Mutating a minibinder against Eremothecium ADL355Wp

The target was ADL355Wp, a protein from Eremothecium, possibly represented here by a single domain. Its site combined helices and loops, with exposed hydrophobic side chains among charged ones.

Target sequence: MIGACRHGDKCSKRHNSPINSYTIVIYNMYVPPRDYKDLHALTEDFESFYEDVFLEAARFGEVQELIVCENKTDHLNGNVYIRYSTIDAAKAARDALITRWYGERPLYCDLSHVTDFREAVCKSYEEGTCDRGEQCNFIHRRIIGYHIANGLMLSQWKSRHIMPQHRSDEARNTGHVAHSSAAVTAPLPPSA

Starting binder, 63 residues: MKSFSERYFPDRLAFQVFQVVRMYLYHGQEDAALSLLEEYEDEVSPEAMRALYRIYREELRRR

A model of the two together, with the target as the first chain:
Amino acid sequence: MIGACRHGDKCSKRHNSPINSYTIVIYNMYVPPRDYKDLHALTEDFESFYEDVFLEAARFGEVQELIVCENKTDHLNGNVYIRYSTIDAAKAARDALITRWYGERPLYCDLSHVTDFREAVCKSYEEGTCDRGEQCNFIHRRIIGYHIANGLMLSQWKSRHIMPQHRSDEARNTGHVAHSSAAVTAPLPPSA
Amino acid sequence: MKSFSERYFPDRLAFQVFQVVRMYLYHGQEDAALSLLEEYEDEVSPEAMRALYRIYREELRRR
């Protein structure tokens, strides 16, 4: 098992993080390809990253918001903030992700005090006019297209409210050994 | 809901160009930003291009 060591020393040394929060932060997780000059390639890289993180994060609970930072300052650059609907989900995600790797880098994940991103984002950067450089401590976010965000949120809602109940009933009824994915034969029509 | 960038640049291509140009400029990669603007100049609406070039020029002025 590669990286079986938890980030225990870092976990035990993170005394300025909250004990409870709906929000986790994954430090310096997104590193955009600087060699790419192709808009299409850059966009697809970000979209794939966002989808990867959302889908994994959704395994721990209901994701309410996912923010990817592109600040120049090192302590914010590439940070990913994820707000869950419950504190337990955020704690489960932090505990699971702290032992993980993305690409060739170990993840550093903690609970975060940031829960209201309307207050945390830099409005000047949103408009392309921030001039504070490395001194800006407000979030400079890269925005995912709403069609992707809405699709991920709808898929999550269906998975939590429709398909798990349906699968649970099917599993009980077919407890005759039908553990196969056949229990999810025909997908339900999109509700949207 | 539509993001701030999507409200300012409702065309999807312009929206993506804006975000990448903004990122390049903020990280001091002015040549990459200009190359991208020139590459998409004829594929993005004139209104969007004028806004993008204004942002580019303002950033250069501050440097």

The binder's second helix initially made most of the contacts, reaching target Leu39 and Leu42, the Glu70–Lys72 loop, and residues from Tyr125 to Ile143. All structures and binding outcomes were computed, and none was checked by experiment. Each variant was built on and compared with the baseline, the best design up to that point.

Variant 1. The binder received threonine in place of Arg12 and lysine in place of Arg22. Arg12 had grazed target His147, while Arg22 had lain against Tyr125 and Gly128 and hydrogen-bonded to the backbone of Tyr125 and Glu126. With these mutations, the binder was expected to bind far less tightly. No reliable pose emerged, so keeping a positive charge at 22 was apparently not enough in this pairing.

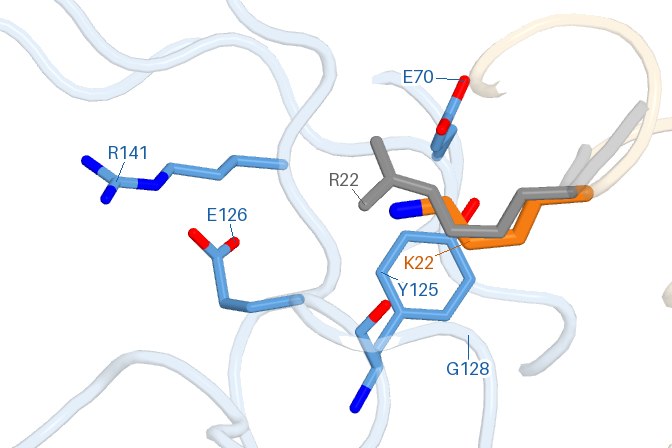
Lysine (orange) in place of binder Arg22 (gray), overlaid on the baseline pose near target Tyr125 and Glu126 (blue). The close-ups each come from a single predicted structure, whose polar contacts are dashed; some don't hold up in repeat predictions, and the text doesn't count them.

Variant 2. Tyrosine went in place of His27 and arginine in place of Leu36. His27 had hydrogen-bonded to the target's Glu70 backbone and touched Lys72; Leu36 had rested on target Leu39. This variant was predicted to bind far less tightly than the baseline. Its placement was uncertain, perhaps because a charged side chain made a poor partner for Leu39.

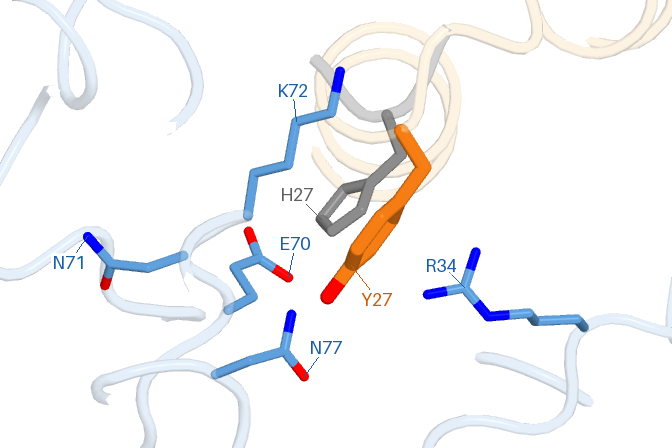
Tyrosine in place of binder His27, overlaid near target Glu70 and Lys72.

Variant 3. This variant had aspartate in place of Arg22, the contact to target Tyr125 and Glu126, and tyrosine in place of Glu59, which had brushed target Cys130. The model indicated severely impaired binding. The complex was unresolved; aspartate may have been repelled by the target's nearby glutamates.

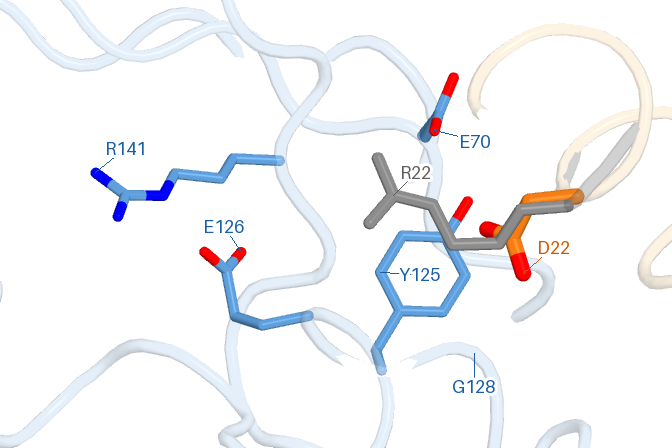
Aspartate in place of binder Arg22, overlaid near target Tyr125 and Glu126.

Variant 4. Valine was put in place of both Met23, which had leaned on target Glu70, and Ile55, which had skimmed target Glu127 and Gly128. For this variant, the interface was predicted to bind much worse. No dependable pose was found. Valine is shorter and less helix-friendly than methionine, which might have cost the Glu70 contact.

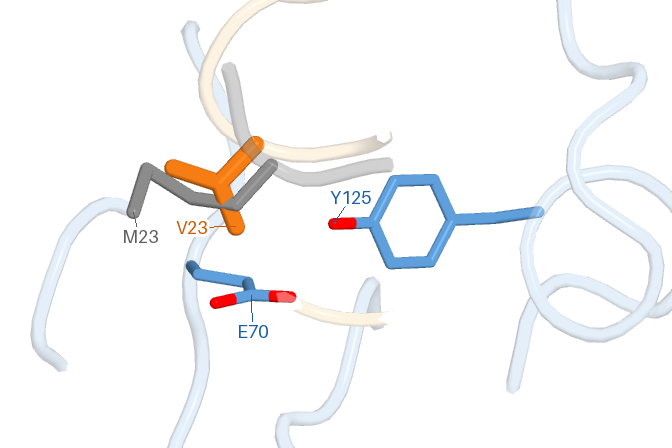
Valine in place of binder Met23, overlaid near target Glu70 and Tyr125.

Variant 5. The mutations were glutamine in place of Phe18 and valine in place of Gln19. Phe18 had lightly touched target residues 126–128; Gln19 had contacted target Arg142 and Ile143, hydrogen-bonding to the latter's backbone. The pair was computed to be strongly unfavorable for binding. The binder had no settled position, possibly reflecting the lost aromatic surface or valine's nonpolar side chain.

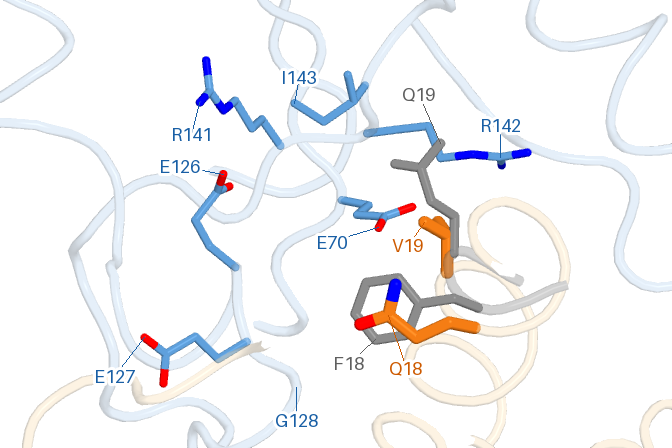
Glutamine in place of binder Phe18 and valine in place of Gln19, overlaid near target Glu127, Arg142 and Ile143.

Variant 6. Phenylalanine went in place of Tyr8, which had no lasting target contact, and tryptophan in place of Tyr26. Tyr26 had nestled among target Lys72, Tyr125, Cys130, Gly133 and His140, hydrogen-bonding to the Gly133 backbone. This amounted to a large predicted downgrade to binding. No credible pose remained, and tryptophan, bulkier and lacking the hydroxyl, plausibly fitted that pocket badly.

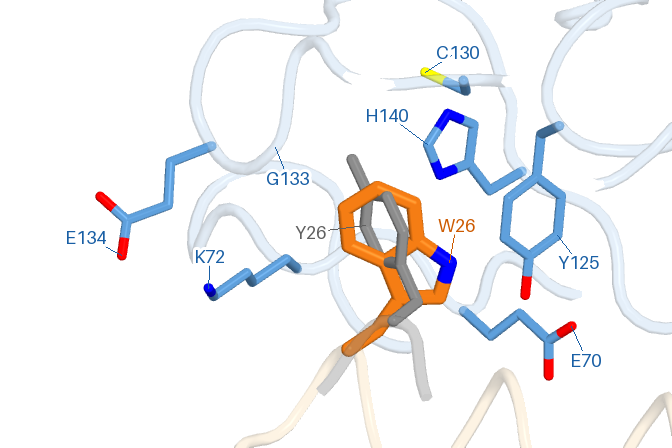
Tryptophan in place of binder Tyr26, with target Tyr125, Cys130, Gly133 and His140.

Variant 7. The binder took isoleucine in place of Val20, which had sat against target Leu39 and Leu42, and lysine in place of Met23, beside target Glu70. With both mutations, it was expected to bind much less tightly. Docking was uncertain despite the opposite charges of lysine and Glu70. Position 23 may have needed nonpolar packing, or isoleucine may have crowded the leucines.

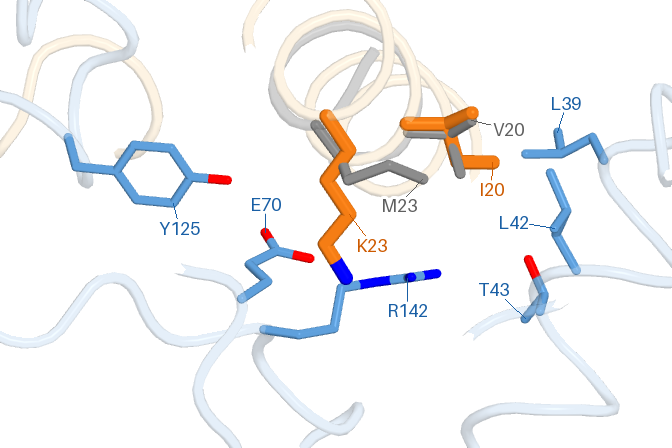
Isoleucine in place of binder Val20 and lysine in place of Met23, overlaid near target Leu39, Leu42 and Glu70.

Variant 8. Histidine went in place of Phe18, at the edge of target residues 126–128, and glycine in place of Leu36, the partner of target Leu39. Predicted binding was far weaker than the baseline's. The pose was undetermined. Glycine removed a hydrophobic side chain and could also have loosened the third helix.

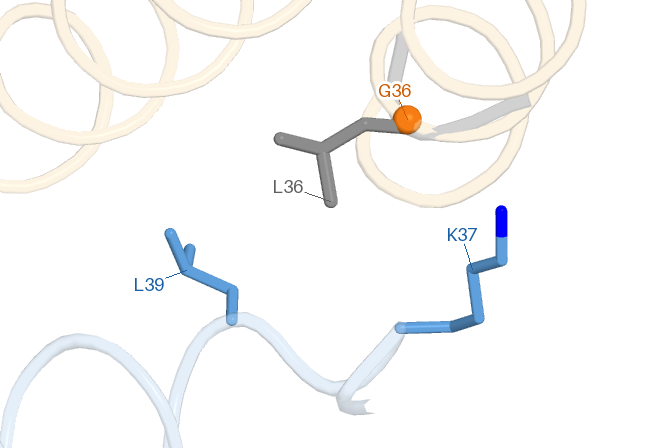
Glycine in place of binder Leu36, overlaid near target Lys37 and Leu39.

Variant 9. This variant carried phenylalanine in place of Tyr24, which had grazed target Tyr36, Lys37 and Leu42, and aspartate in place of Ala32, which had no persistent target contact. Modelling indicated greatly impaired binding. No trustworthy complex formed, and the sparse original contacts did not explain why.

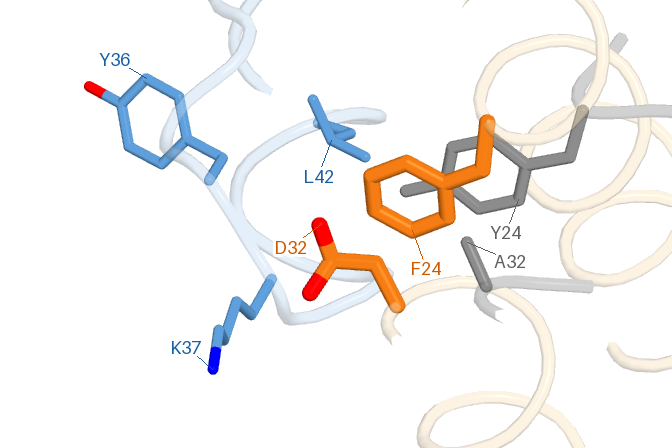
Phenylalanine in place of binder Tyr24 and aspartate in place of Ala32, with target Tyr36, Lys37 and Leu42.

Variant 10. Asparagine was put in place of His27, at the target's Glu70–Lys72 loop, and glutamate in place of Tyr40, which had covered target Leu39. The resulting interface was predicted to bind far worse. It had no well-defined arrangement. A charge facing Leu39 was again a possible cause, as was the smaller side chain at 27.

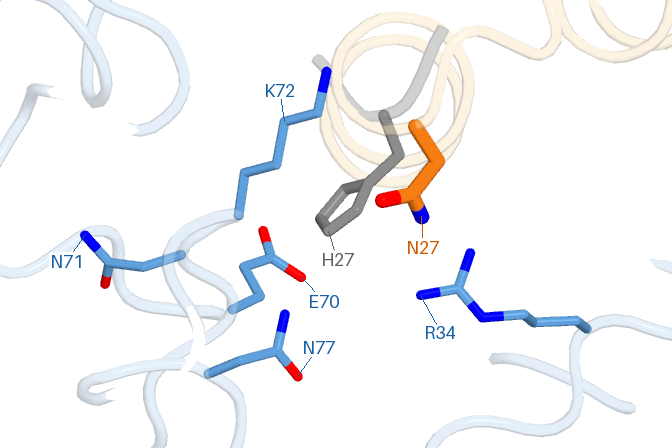
Asparagine in place of binder His27, overlaid near target Glu70 and Lys72.

Variant 11. Proline went in place of Arg12 and methionine in place of Glu59; the old residues had only brushed target His147 and Cys130, respectively. The pair was predicted to be favorable for binding, and both mutations entered the baseline. Pro12 made no stable target contact, while Met59 packed against target Thr129 and Cys130. Binder Phe18 settled onto target Glu127, and binder Arg62 hydrogen-bonded to the Thr129 backbone. Methionine's flexible nonpolar chain may have suited this loop, though proline could also have helped by stiffening the start of the second helix.

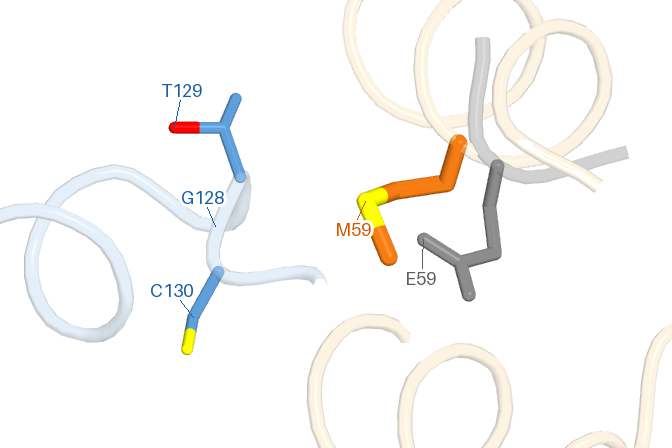
Methionine in place of binder Glu59, with target Thr129 and Cys130.

Variant 12. The mutations were glutamine in place of Phe18, now against target Glu127 and Gly128, and asparagine in place of Arg22, whose backbone partners now included target Arg141. They represented a steep downgrade in predicted binding. No pose was convincing; both polar replacements probably offered too little packing surface.

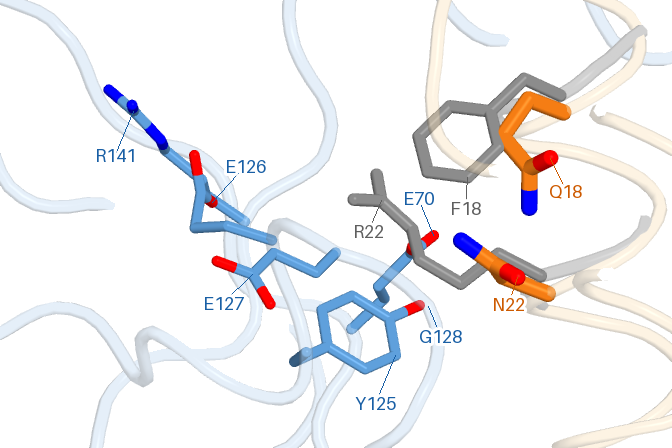
Glutamine in place of binder Phe18 and asparagine in place of Arg22, overlaid near target Tyr125 and Glu127.

Variant 13. Histidine went in place of Arg22, against target Tyr125 and Gly128, and alanine in place of Leu36, by now only lightly touching target Leu39. With these mutations, the binder was expected to bind far less tightly. Its position was unresolved. Histidine may have fitted poorly, or Leu36 may have supported the binder's own fold.

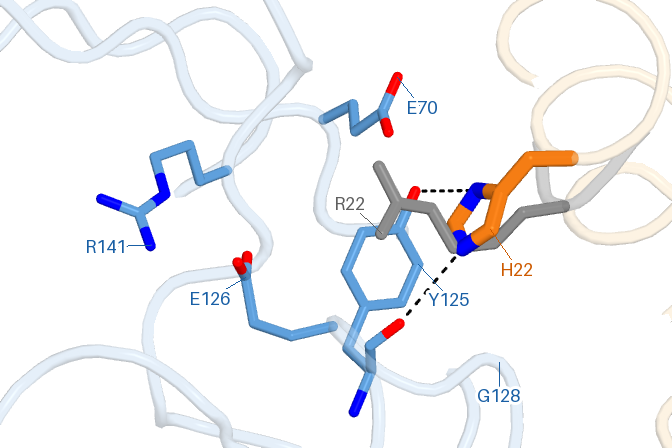
Histidine in place of binder Arg22, with target Tyr125, Glu126 and Arg141.

Variant 14. The binder received lysine in place of Tyr26, which had filled the pocket by target Tyr125, Cys130 and His140, and tyrosine in place of His27, which had touched target Lys72. It was predicted to bind less tightly than the baseline. The pose shifted: Lys26 touched target Lys72 and hydrogen-bonded to Asn77 and the Glu70 backbone, while Tyr27 met target Pro32. Binder Met23 gained target Pro32 and Leu42, but binder Phe18 left Glu127. The new contacts seemingly did not make up for vacating the pocket.

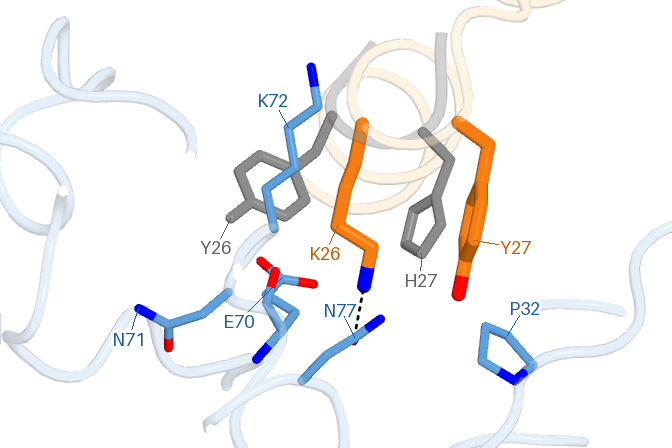
Lysine in place of binder Tyr26 and tyrosine in place of His27, with the old binder overlaid on the new pose near target Pro32, Glu70 and Asn77.

Variant 15. Methionine went in place of Arg22, the backbone-bonding neighbor of target Tyr125, and tyrosine in place of His27, beside target Lys72. The model reported heavily impaired binding, without a reliable pose. Every variant containing Tyr27 had scored below its baseline, suggesting a poor fit at that loop, although it was never tried alone.

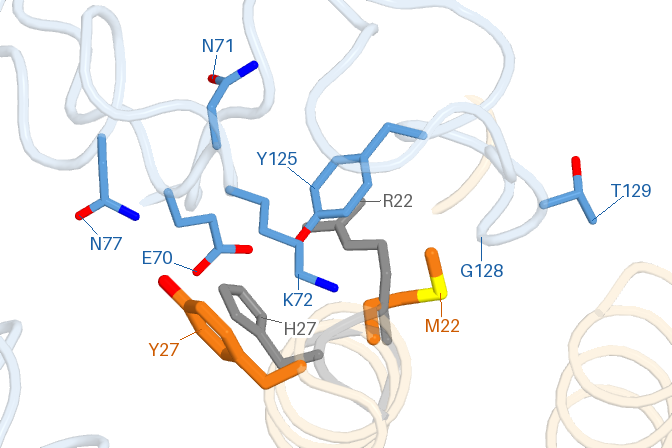
Methionine in place of binder Arg22 and tyrosine in place of His27, overlaid near target Lys72 and Tyr125.

Variant 16. Leucine was put in place of both Arg22, which had hydrogen-bonded to the backbone of target Tyr125, Glu126 and Arg141, and Tyr24, which had skimmed target Tyr36 and Leu42. For this variant, the interface was predicted to bind better, and both mutations were kept. Leu22 packed against target Tyr125 without those hydrogen bonds. Leu24 met target Tyr36, as did binder Gln29 and Ala32. Binder Tyr26 gained a hydrogen bond to the Cys130 backbone but lost Lys72, and Phe18 lost its packing. Nonpolar contact with the two target tyrosines probably outweighed the losses, though the leucines' contributions could not be separated.

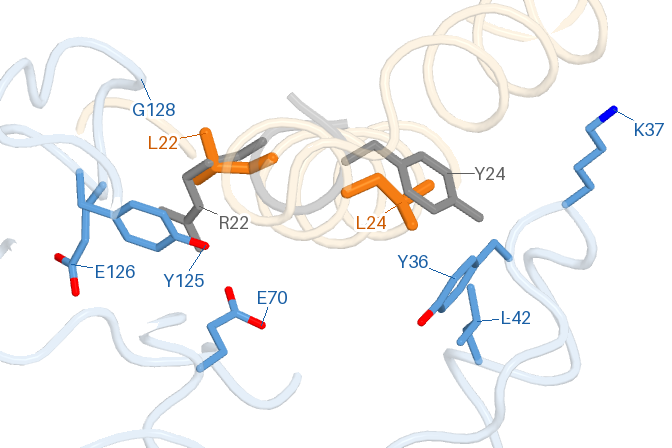
Leucine in place of binder Arg22 and Tyr24, with target Tyr36 and Tyr125.

Variant 16 was the best design overall, carrying Pro12, Leu22, Leu24 and Met59. Its modelled interface was confident, and its predicted binding was far better than the starting binder's.

Final binder: MKSFSERYFPDPLAFQVFQVVLMLLYHGQEDAALSLLEEYEDEVSPEAMRALYRIYREMLRRR

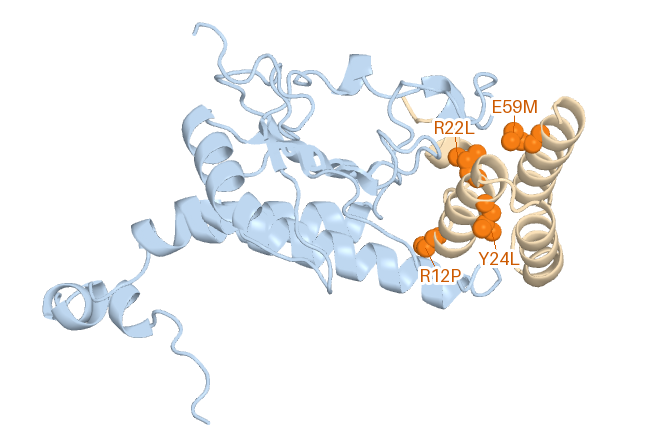
The final complex, with the target pale blue, the binder pale orange and the side chains changed from the start as orange spheres.

The predictions favored an interface carried by the binder's second helix: tyrosine at 26 among target Tyr125, Cys130 and His140, methionine at 23 and histidine at 27 against the Glu70 loop, and leucines at 22 and 24 against target Tyr125 and Tyr36. They also favored keeping target Leu39 covered by binder Val20, Leu36 and Tyr40, with Phe15 on target Ile143 and Arg62 by target Cys130 and Asp131. Pro12 and Met59 were favored together, though neither was a firm contact in the final model.

Since mutations always came in pairs, the cautions are tentative. The predictions disfavored charged or very small side chains facing target Leu39, polar replacements at binder 18 and 22, and substitutions at 23, 26 or 27.